# Designing a minibinder against hydroxypyruvate/pyruvate aldolase

Target sequence (hydroxypyruvate/pyruvate aldolase, possibly a single domain): MPAPRNLFKQRLLAGETQLGLWMSLASPVAAEALSLLDFDWLLFDTEHAPVEIAQLQALLQAAAAGTPHCAARPAWNDKVLIKRILDVGAQTLLVPFVQTAEEAAAAVAATRYPPDGIRGVAGGTRASRYGTEPDYLTTANREICTIVQIETRAALDQIEAICAVDGVDGIFIGPSDLSASLGHLGNPSAPQVQEQLRLAADRVIACGKSPGILATTAADAKRYREMGYLFIACGVDLGLLSGAARGLLAEMGKA

Starting binder sequence: MSEERKKIREELEEIVEDLYEIEKRLRKAAKKADEVDKEEIHAVVREVYRIIIALRDIAHDLQ

Co-folded model of the target and the binder:
Amino acid sequence: MPAPRNLFKQRLLAGETQLGLWMSLASPVAAEALSLLDFDWLLFDTEHAPVEIAQLQALLQAAAAGTPHCAARPAWNDKVLIKRILDVGAQTLLVPFVQTAEEAAAAVAATRYPPDGIRGVAGGTRASRYGTEPDYLTTANREICTIVQIETRAALDQIEAICAVDGVDGIFIGPSDLSASLGHLGNPSAPQVQEQLRLAADRVIACGKSPGILATTAADAKRYREMGYLFIACGVDLGLLSGAARGLLAEMGKA
Amino acid sequence: MSEERKKIREELEEIVEDLYEIEKRLRKAAKKADEVDKEEIHAVVREVYRIIIALRDIAHDLQ
Repeated sequence: MPAPRNLFKQRLLAGETQLGLWMSLASPVAAEALSLLDFDWLLFDTEHAPVEIAQLQALLQAAAAGTPHCAARPAWNDKVLIKRILDVGAQTLLVPFVQTAEEAAAAVAATRYPPDGIRGVAGGTRASRYGTEPDYLTTANREICTIVQIETRAALDQIEAICAVDGVDGIFIGPSDLSASLGHLGNPSAPQVQEQLRLAADRVIACGKSPGILATTAADAKRYREMGYLFIACGVDLGLLSGAARGLLAEMGKA
Repeated sequence: MSEERKKIREELEEIVEDLYEIEKRLRKAAKKADEVDKEEIHAVVREVYRIIIALRDIAHDLQ
């Protein structure tokens, strides 16, 4: 039995649009419930959400009830964090704060078994279904999707060099961090930021890779799709929950 | 029946491996091409991935 097919990766490389959801609640109940909806992918965040490796494994187990592809963001571009996330069964990584082609290449190498990389070998983890998939070690590298996150002006200047790295499958643009780097902290809607987001998408597509982004409203998600973004998180689970709760309070006269 | 399905599945998997090698060669050619030709070669690469997806789906259903 080979490694599980990464259908998200195949659709990404084929240039298909995929809609996802950002998962910040660290809740197996929320993960299971939202996995039963028609999202194409869920991102389990361990950078800005309070999730350790054991919790991530529980979230992935809960989300296995549904059909969305489950991806994870490590807290940093770190070979130890990357292998631990892969071993618990995430097959798609969103690696934060990549500034250079060298940093992108290090991320890719951390995801791959020798001789193609440096990922530490273990045959008895959730990723190989605890040794029940005997061909996992020889097939895993092809099924790993590596997305690197670009979120500063300096990294924008490196898009083509980063895209040229073999094994970088997609470029994710962090609009909040980018807006801060451009002098528009907390305002990604600023025209300068939006123009940079449009230019970044065009450049990534021209390199033969897939651009991705997080939107916090449906209107923003639609606009980014029109710009050519191919994998779009169209909301955040915590934001949906708290937003609905605030709406309920307003309806009951507690604005 | 099971033997026939296994033989077909294995043939499709070999074809998929050949397509992965073709995709790799196309990406190498794209790295050496000018900007207009590079974009056109990447469009072909995307079509190759769509064929790979279709064949892998057929092979999966033959299990």

Every structure and binding outcome here is a computed prediction, and none has been measured.

## Helix 2 and the target's N-terminal segment

Step 1 is D57L, which replaces a helix 2 aspartate that forms a salt bridge with target R5. Computed against the starting design, our first incumbent, it is negative for binding. The variant has no reliable bound position, probably because leucine offers the arginine no opposite charge. D57 stays.

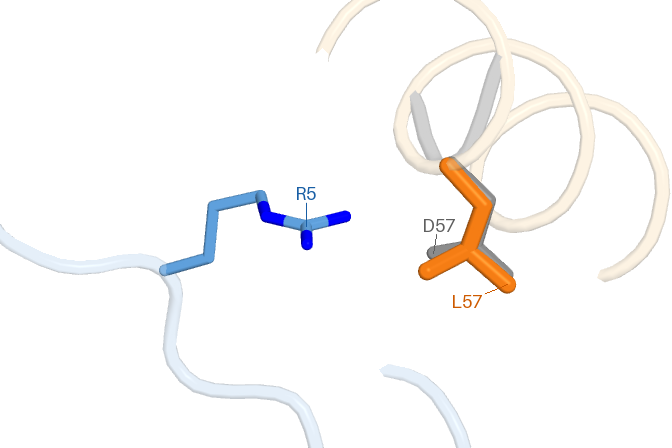
D57L beside target R5, overlaid on the incumbent's pose, with the old side chain gray, the new one orange and the target blue. Only one of the repeated predictions is pictured each time, with dashes for its possible hydrogen bonds; the text goes by what most predictions agree on, which may be fewer bonds.

Step 2 is Y49M, also in helix 2, where the tyrosine rests against target L13 and A14. When it is introduced, the predicted complex is much tighter. M49 keeps both contacts and adds target Q10. Binder I53 gains a backbone hydrogen bond to target R5 and a contact with target R11, while binder H60 leaves R5. A slim, flexible side chain may let the helix settle better than a rigid ring does. This variant becomes the incumbent.

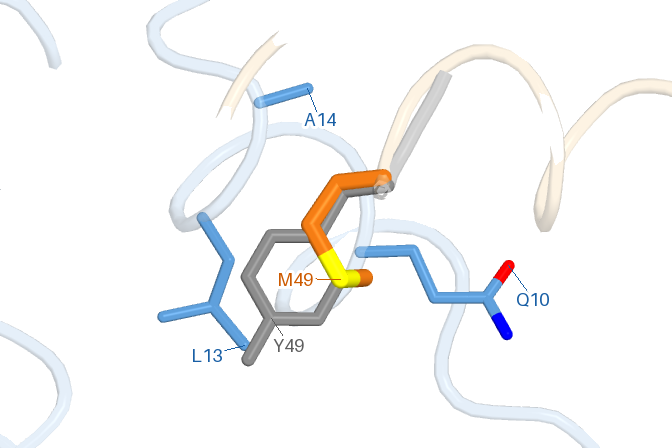
Y49M with target Q10, L13 and A14.

Step 3 is E17H/K38P/R56Y. E17, in helix 1, pairs with target R142, and K38 only grazes target A206. R56 lies against target Q10 and the like-charged R5, and forms a salt bridge with target E143. Edited this way, the binder is expected to bind far less strongly, and no dependable pose emerges. Two salt bridges lose their binder charges and a proline enters helix 2, any of which could be responsible. The incumbent stands.

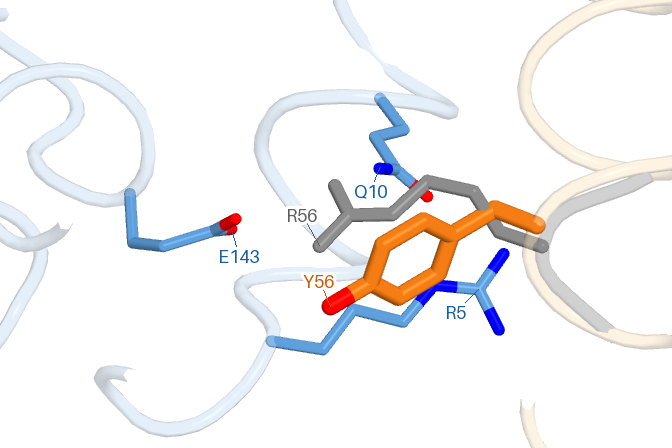
R56Y overlaid on the incumbent's pose, with target R5, Q10 and E143.

## Around the turn between the binder's helices

Step 4 is E39A/H42Y/V44A, all in helix 2. Only H42 has lasting target contacts, lying against C207 and G208 and hydrogen bonding to the C207 backbone. Predicted affinity stands above that of the incumbent. Y42 preserves those interactions and also touches target A206, while neither alanine engages the target. The larger ring may cover this helix end better, or the alanines may steady the binder's own helix. All three replacements are carried forward.

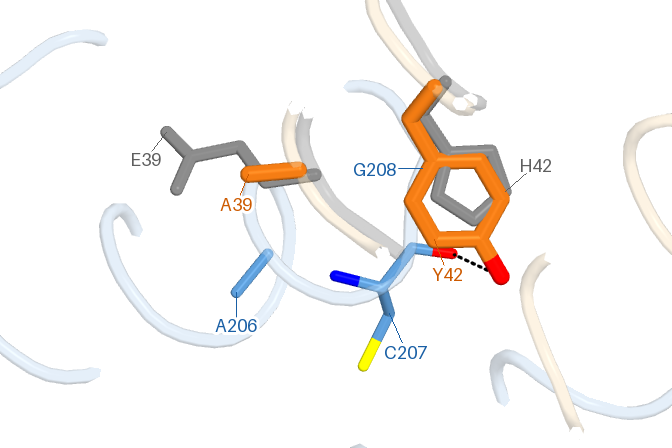
H42Y and E39A, with target A206, C207 and G208.

Step 5 is R25A/D37T, in helix 1 and helix 2 respectively, and neither old residue holds a contact with the target. Given this pair, the model expects improved binding. The new residues also stay clear of the target, and binder R46 loses a hydrogen bond to the backbone of target I205. The contacts do not explain the gain, but both replacements join the incumbent.

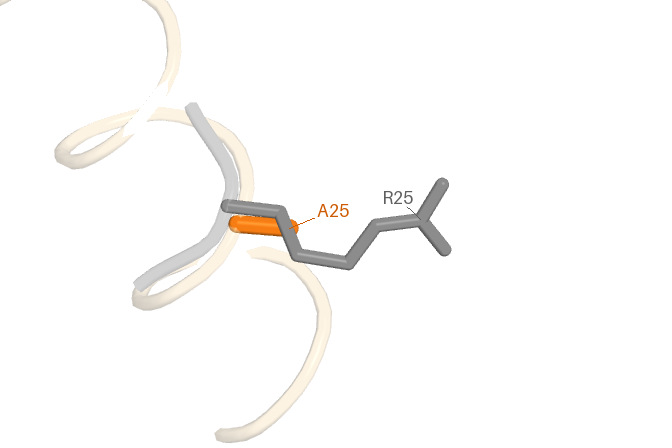
R25A, with no target residue near enough to draw.

Step 6 is I41L/V45A/E47S, at helix 2 positions without consistent target contacts. Computed against the incumbent, the set is positive for binding and is kept. None of the new side chains engages the target, but binder R27, in helix 1, now hydrogen bonds to the backbone of target L13. Altered packing between the binder's helices may help place that arginine, though no single replacement can be credited.

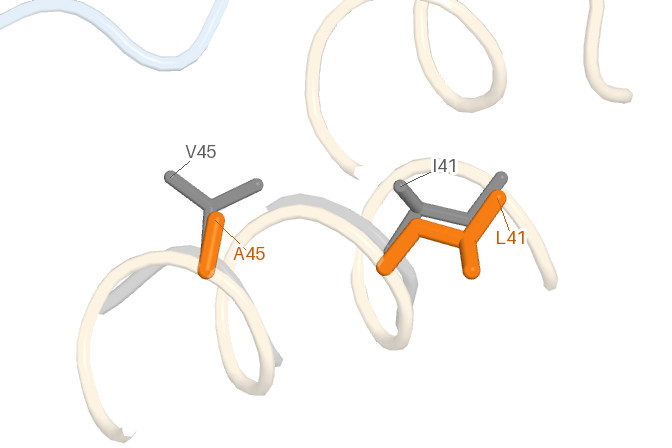
I41L and V45A, with no target residue close enough to show.

## The surfaces facing target R142 and A14

Step 7 is E17I/Y20L/D57S. E17 and D57 form salt bridges with target R142 and R5, respectively. Y20, in helix 1, leans on R142 and hydrogen bonds to target Q10. With these replacements the modelled complex is much weaker, and the binder cannot be placed with confidence. Removing both acids and the tyrosine hydroxyl plausibly leaves this polar surface short of partners. The set is discarded.

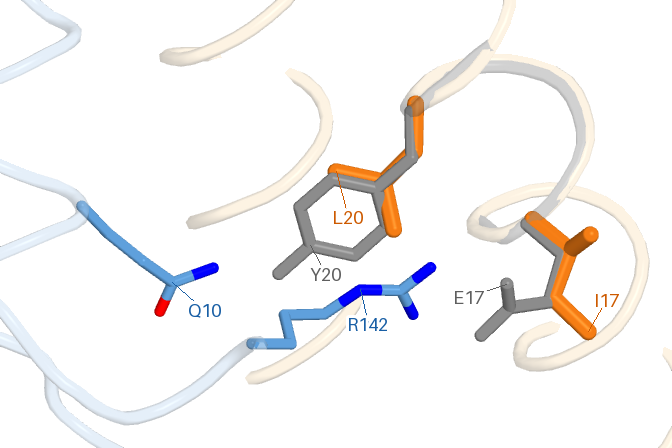
Y20L and E17I overlaid on the incumbent's pose, with target Q10 and R142.

Step 8 is R46F, at a helix 2 arginine that touches target A14. The edited binder is predicted to bind less strongly. F46 keeps A14 and adds target G208, and binder R50 gains a salt bridge with target E16, so the contacts alone do not account for the decline. A rigid, nonpolar ring may suit this spot less well than a flexible, charged chain. R46 remains.

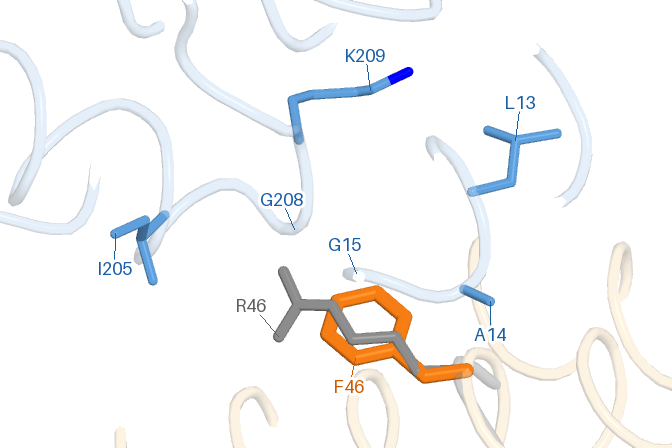
R46F with target L13, A14, G15, I205, G208 and K209.

Step 9 is Y20T, removing the tyrosine that spans target Q10 and R142. Computed affinity falls far below that of the incumbent, which is retained. T20 makes no lasting contact. Binder R56 gains a hydrogen bond to target Q10 but loses its salt bridge with target E143, and binder I53 loses its backbone hydrogen bond to target R5. Threonine has a hydroxyl but seems too short to deliver it.

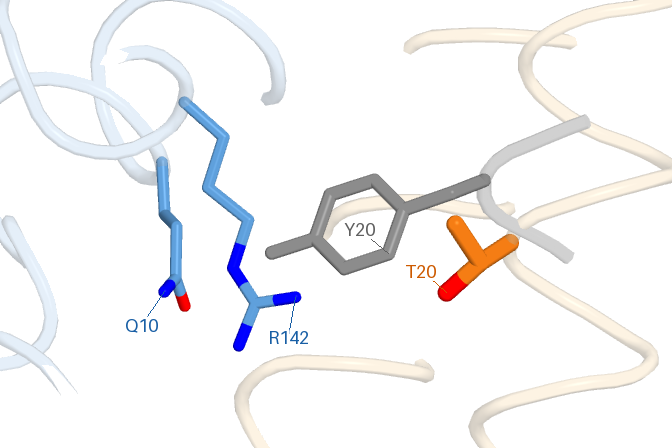
Y20T with target Q10 and R142.

Step 10 is R27A/R46A. R27 hydrogen bonds to the backbones of target L13 and G208, and R46 sits against target A14. Given both replacements, the model expects greatly diminished binding. A46 still touches A14, now joined by binder R50, but A27 no longer reaches the target. The lost hydrogen bonds are a likely cause, though shortening R46 may contribute. Both arginines stay.

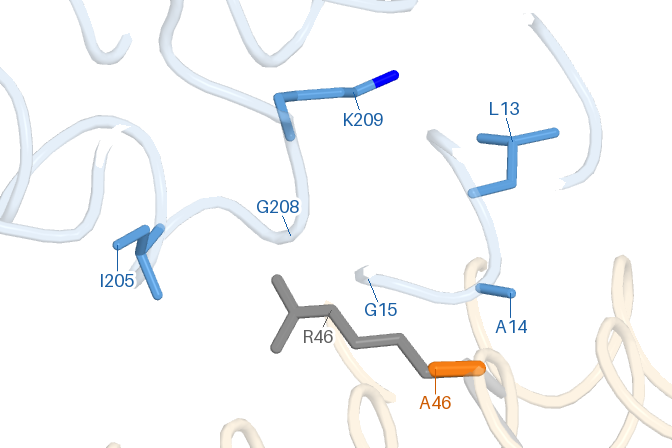
R46A with target L13, A14, G15, I205, G208 and K209.

Step 11 is Y20W, again replacing the ring that rests on target R142 and hydrogen bonds to target Q10. Computed against the incumbent, it is strongly negative for binding and is dropped. W20 touches target Q10, L13 and R142, but the hydrogen bond is gone. Extra aromatic surface apparently cannot substitute for a well-placed hydroxyl.

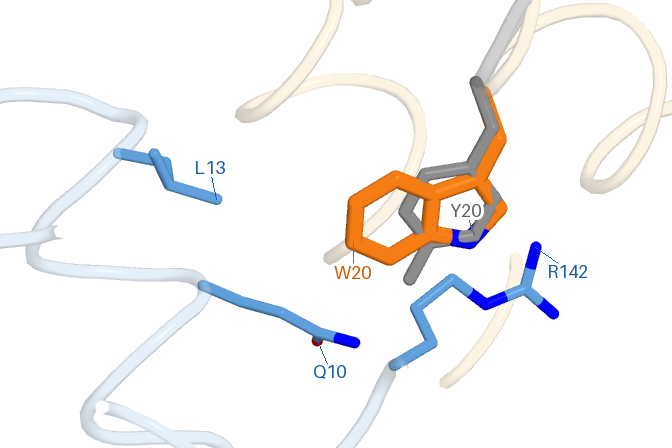
Y20W with target Q10, L13 and R142.

Step 12 is Y20E, putting an acid in place of the same partner of target Q10 and R142. When it is introduced, the predicted complex is weaker. E20 pairs with target R5 instead, and binder R27 gains a contact with target L13. However, binder E17 loses its salt bridge with target R142, and binder I53 loses both its contact with target L7 and its backbone hydrogen bond to R5. The new charge pair may explain why the loss is milder than with threonine or tryptophan. Y20 stays, seemingly because it combines a ring and a hydroxyl at the right reach.

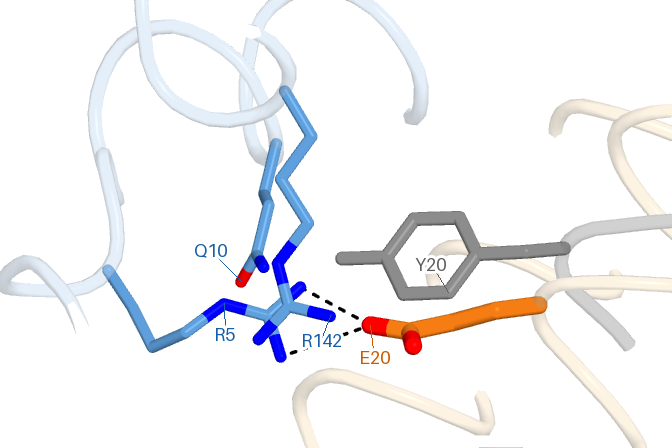
Y20E with target R5, Q10 and R142.

## Along the target's backbone and helix 2's contact face

Step 13 is Y42V/R50Q/I53K. Y42 covers target C207 and G208 and hydrogen bonds to the C207 backbone, while R50 bonds to the backbone of target A14. I53 nestles among target L7, Q10 and R11, with a backbone hydrogen bond to R5. So edited, the binder is expected to bind far less strongly, and its position becomes uncertain. Valine cannot supply a side-chain hydrogen bond, glutamine is shorter than arginine, and lysine brings positive charge near target arginines. These possible causes cannot be separated, and the incumbent holds.

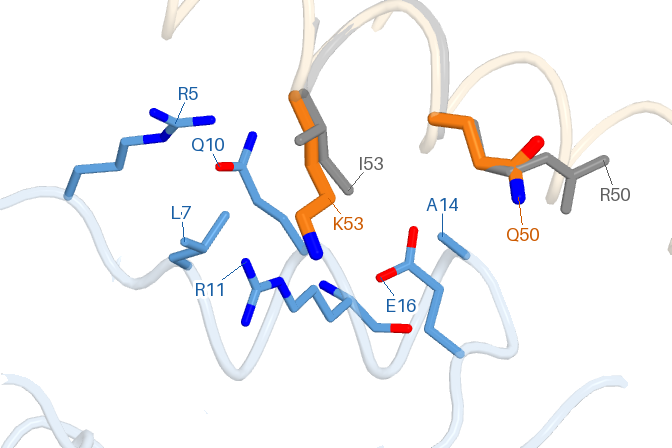
I53K and R50Q overlaid on the incumbent's pose, with target R5, L7, Q10, R11, A14 and E16.

Step 14 is R27L, replacing the arginine that hydrogen bonds to the backbones of target L13 and G208. Predicted affinity stands below that of the incumbent. Like alanine in step 10, leucine makes no persistent contact, which suggests that the position needs a long hydrogen bond donor. R27 is retained.

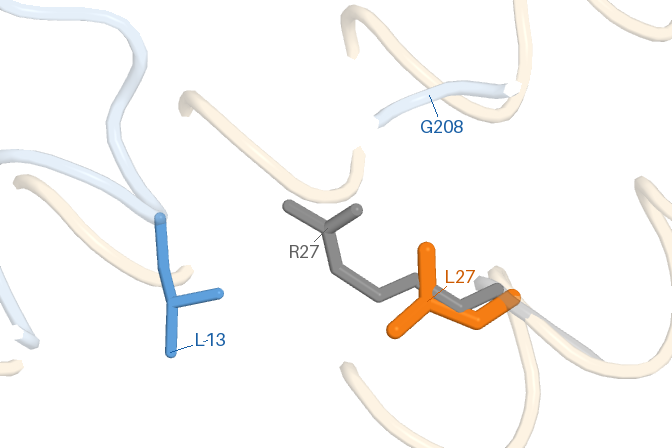
R27L with target L13 and G208.

Step 15 is Y42R/I52V/R56A. Y42 lies over target C207 and G208, bonding to the C207 backbone, and I52 merely brushes target Q10. R56 contacts target R5 and Q10 and pairs with target E143. Given this set, the model expects sharply diminished binding and finds no convincing pose. Losing the ring at 42 or the salt bridge at 56 seems likelier to matter than trimming I52, though none is tested alone. The incumbent is unchanged.

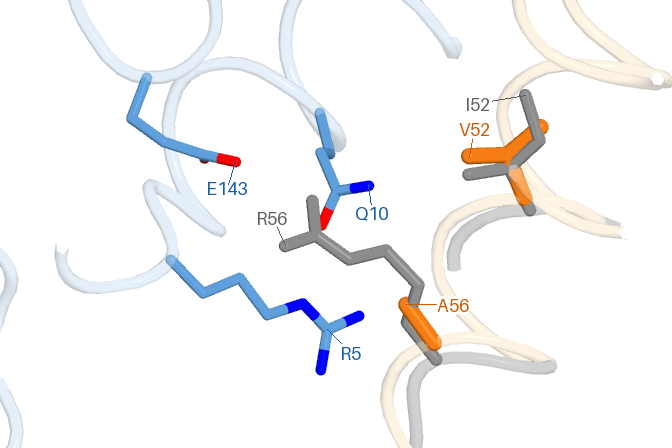
R56A and I52V overlaid on the incumbent's pose, with target R5, Q10 and E143.

## The assembled interface

The best design is the one from step 6, carrying R25A/D37T/E39A/I41L/H42Y/V44A/V45A/E47S/Y49M. It is predicted to bind far better than the starting design, with a confidently modelled interface.

Final binder sequence: MSEERKKIREELEEIVEDLYEIEKALRKAAKKADEVTKAELYAAARSVMRIIIALRDIAHDLQ

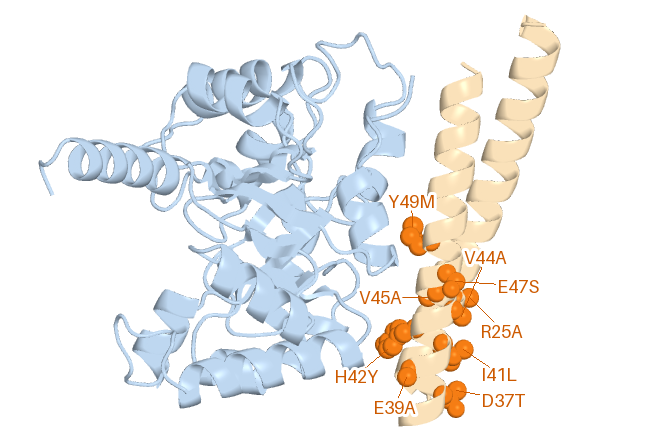
The whole final complex, with the target pale blue, the binder pale orange and side chains that differ from the start as orange spheres.

## What this target wants

The predictions favor a nonpolar center, with flexible M49 against target Q10, L13 and A14, and I53 against target L7, Q10 and R11. Around it they favor precise polar partners: tyrosine at 20 for target Q10 and R142, arginine at 27 for the target's L13 and G208 backbones, and aspartate at 57 for target R5. Arginine is also preferred to phenylalanine at 46, beside target A14.

Other contacts look worth keeping, although no single replacement tests them. Binder E17, K31 and R56 pair with target R142, D166 and E143, respectively, while binder Y42 and R50 hydrogen bond to the backbones of target C207 and A14.

The predictions disfavor swapping these polar partners for nonpolar or short side chains, and adding bulk merely to touch more of the target. Positions off the interface deserve attention too, since grouped replacements there improve computed binding without touching the target themselves.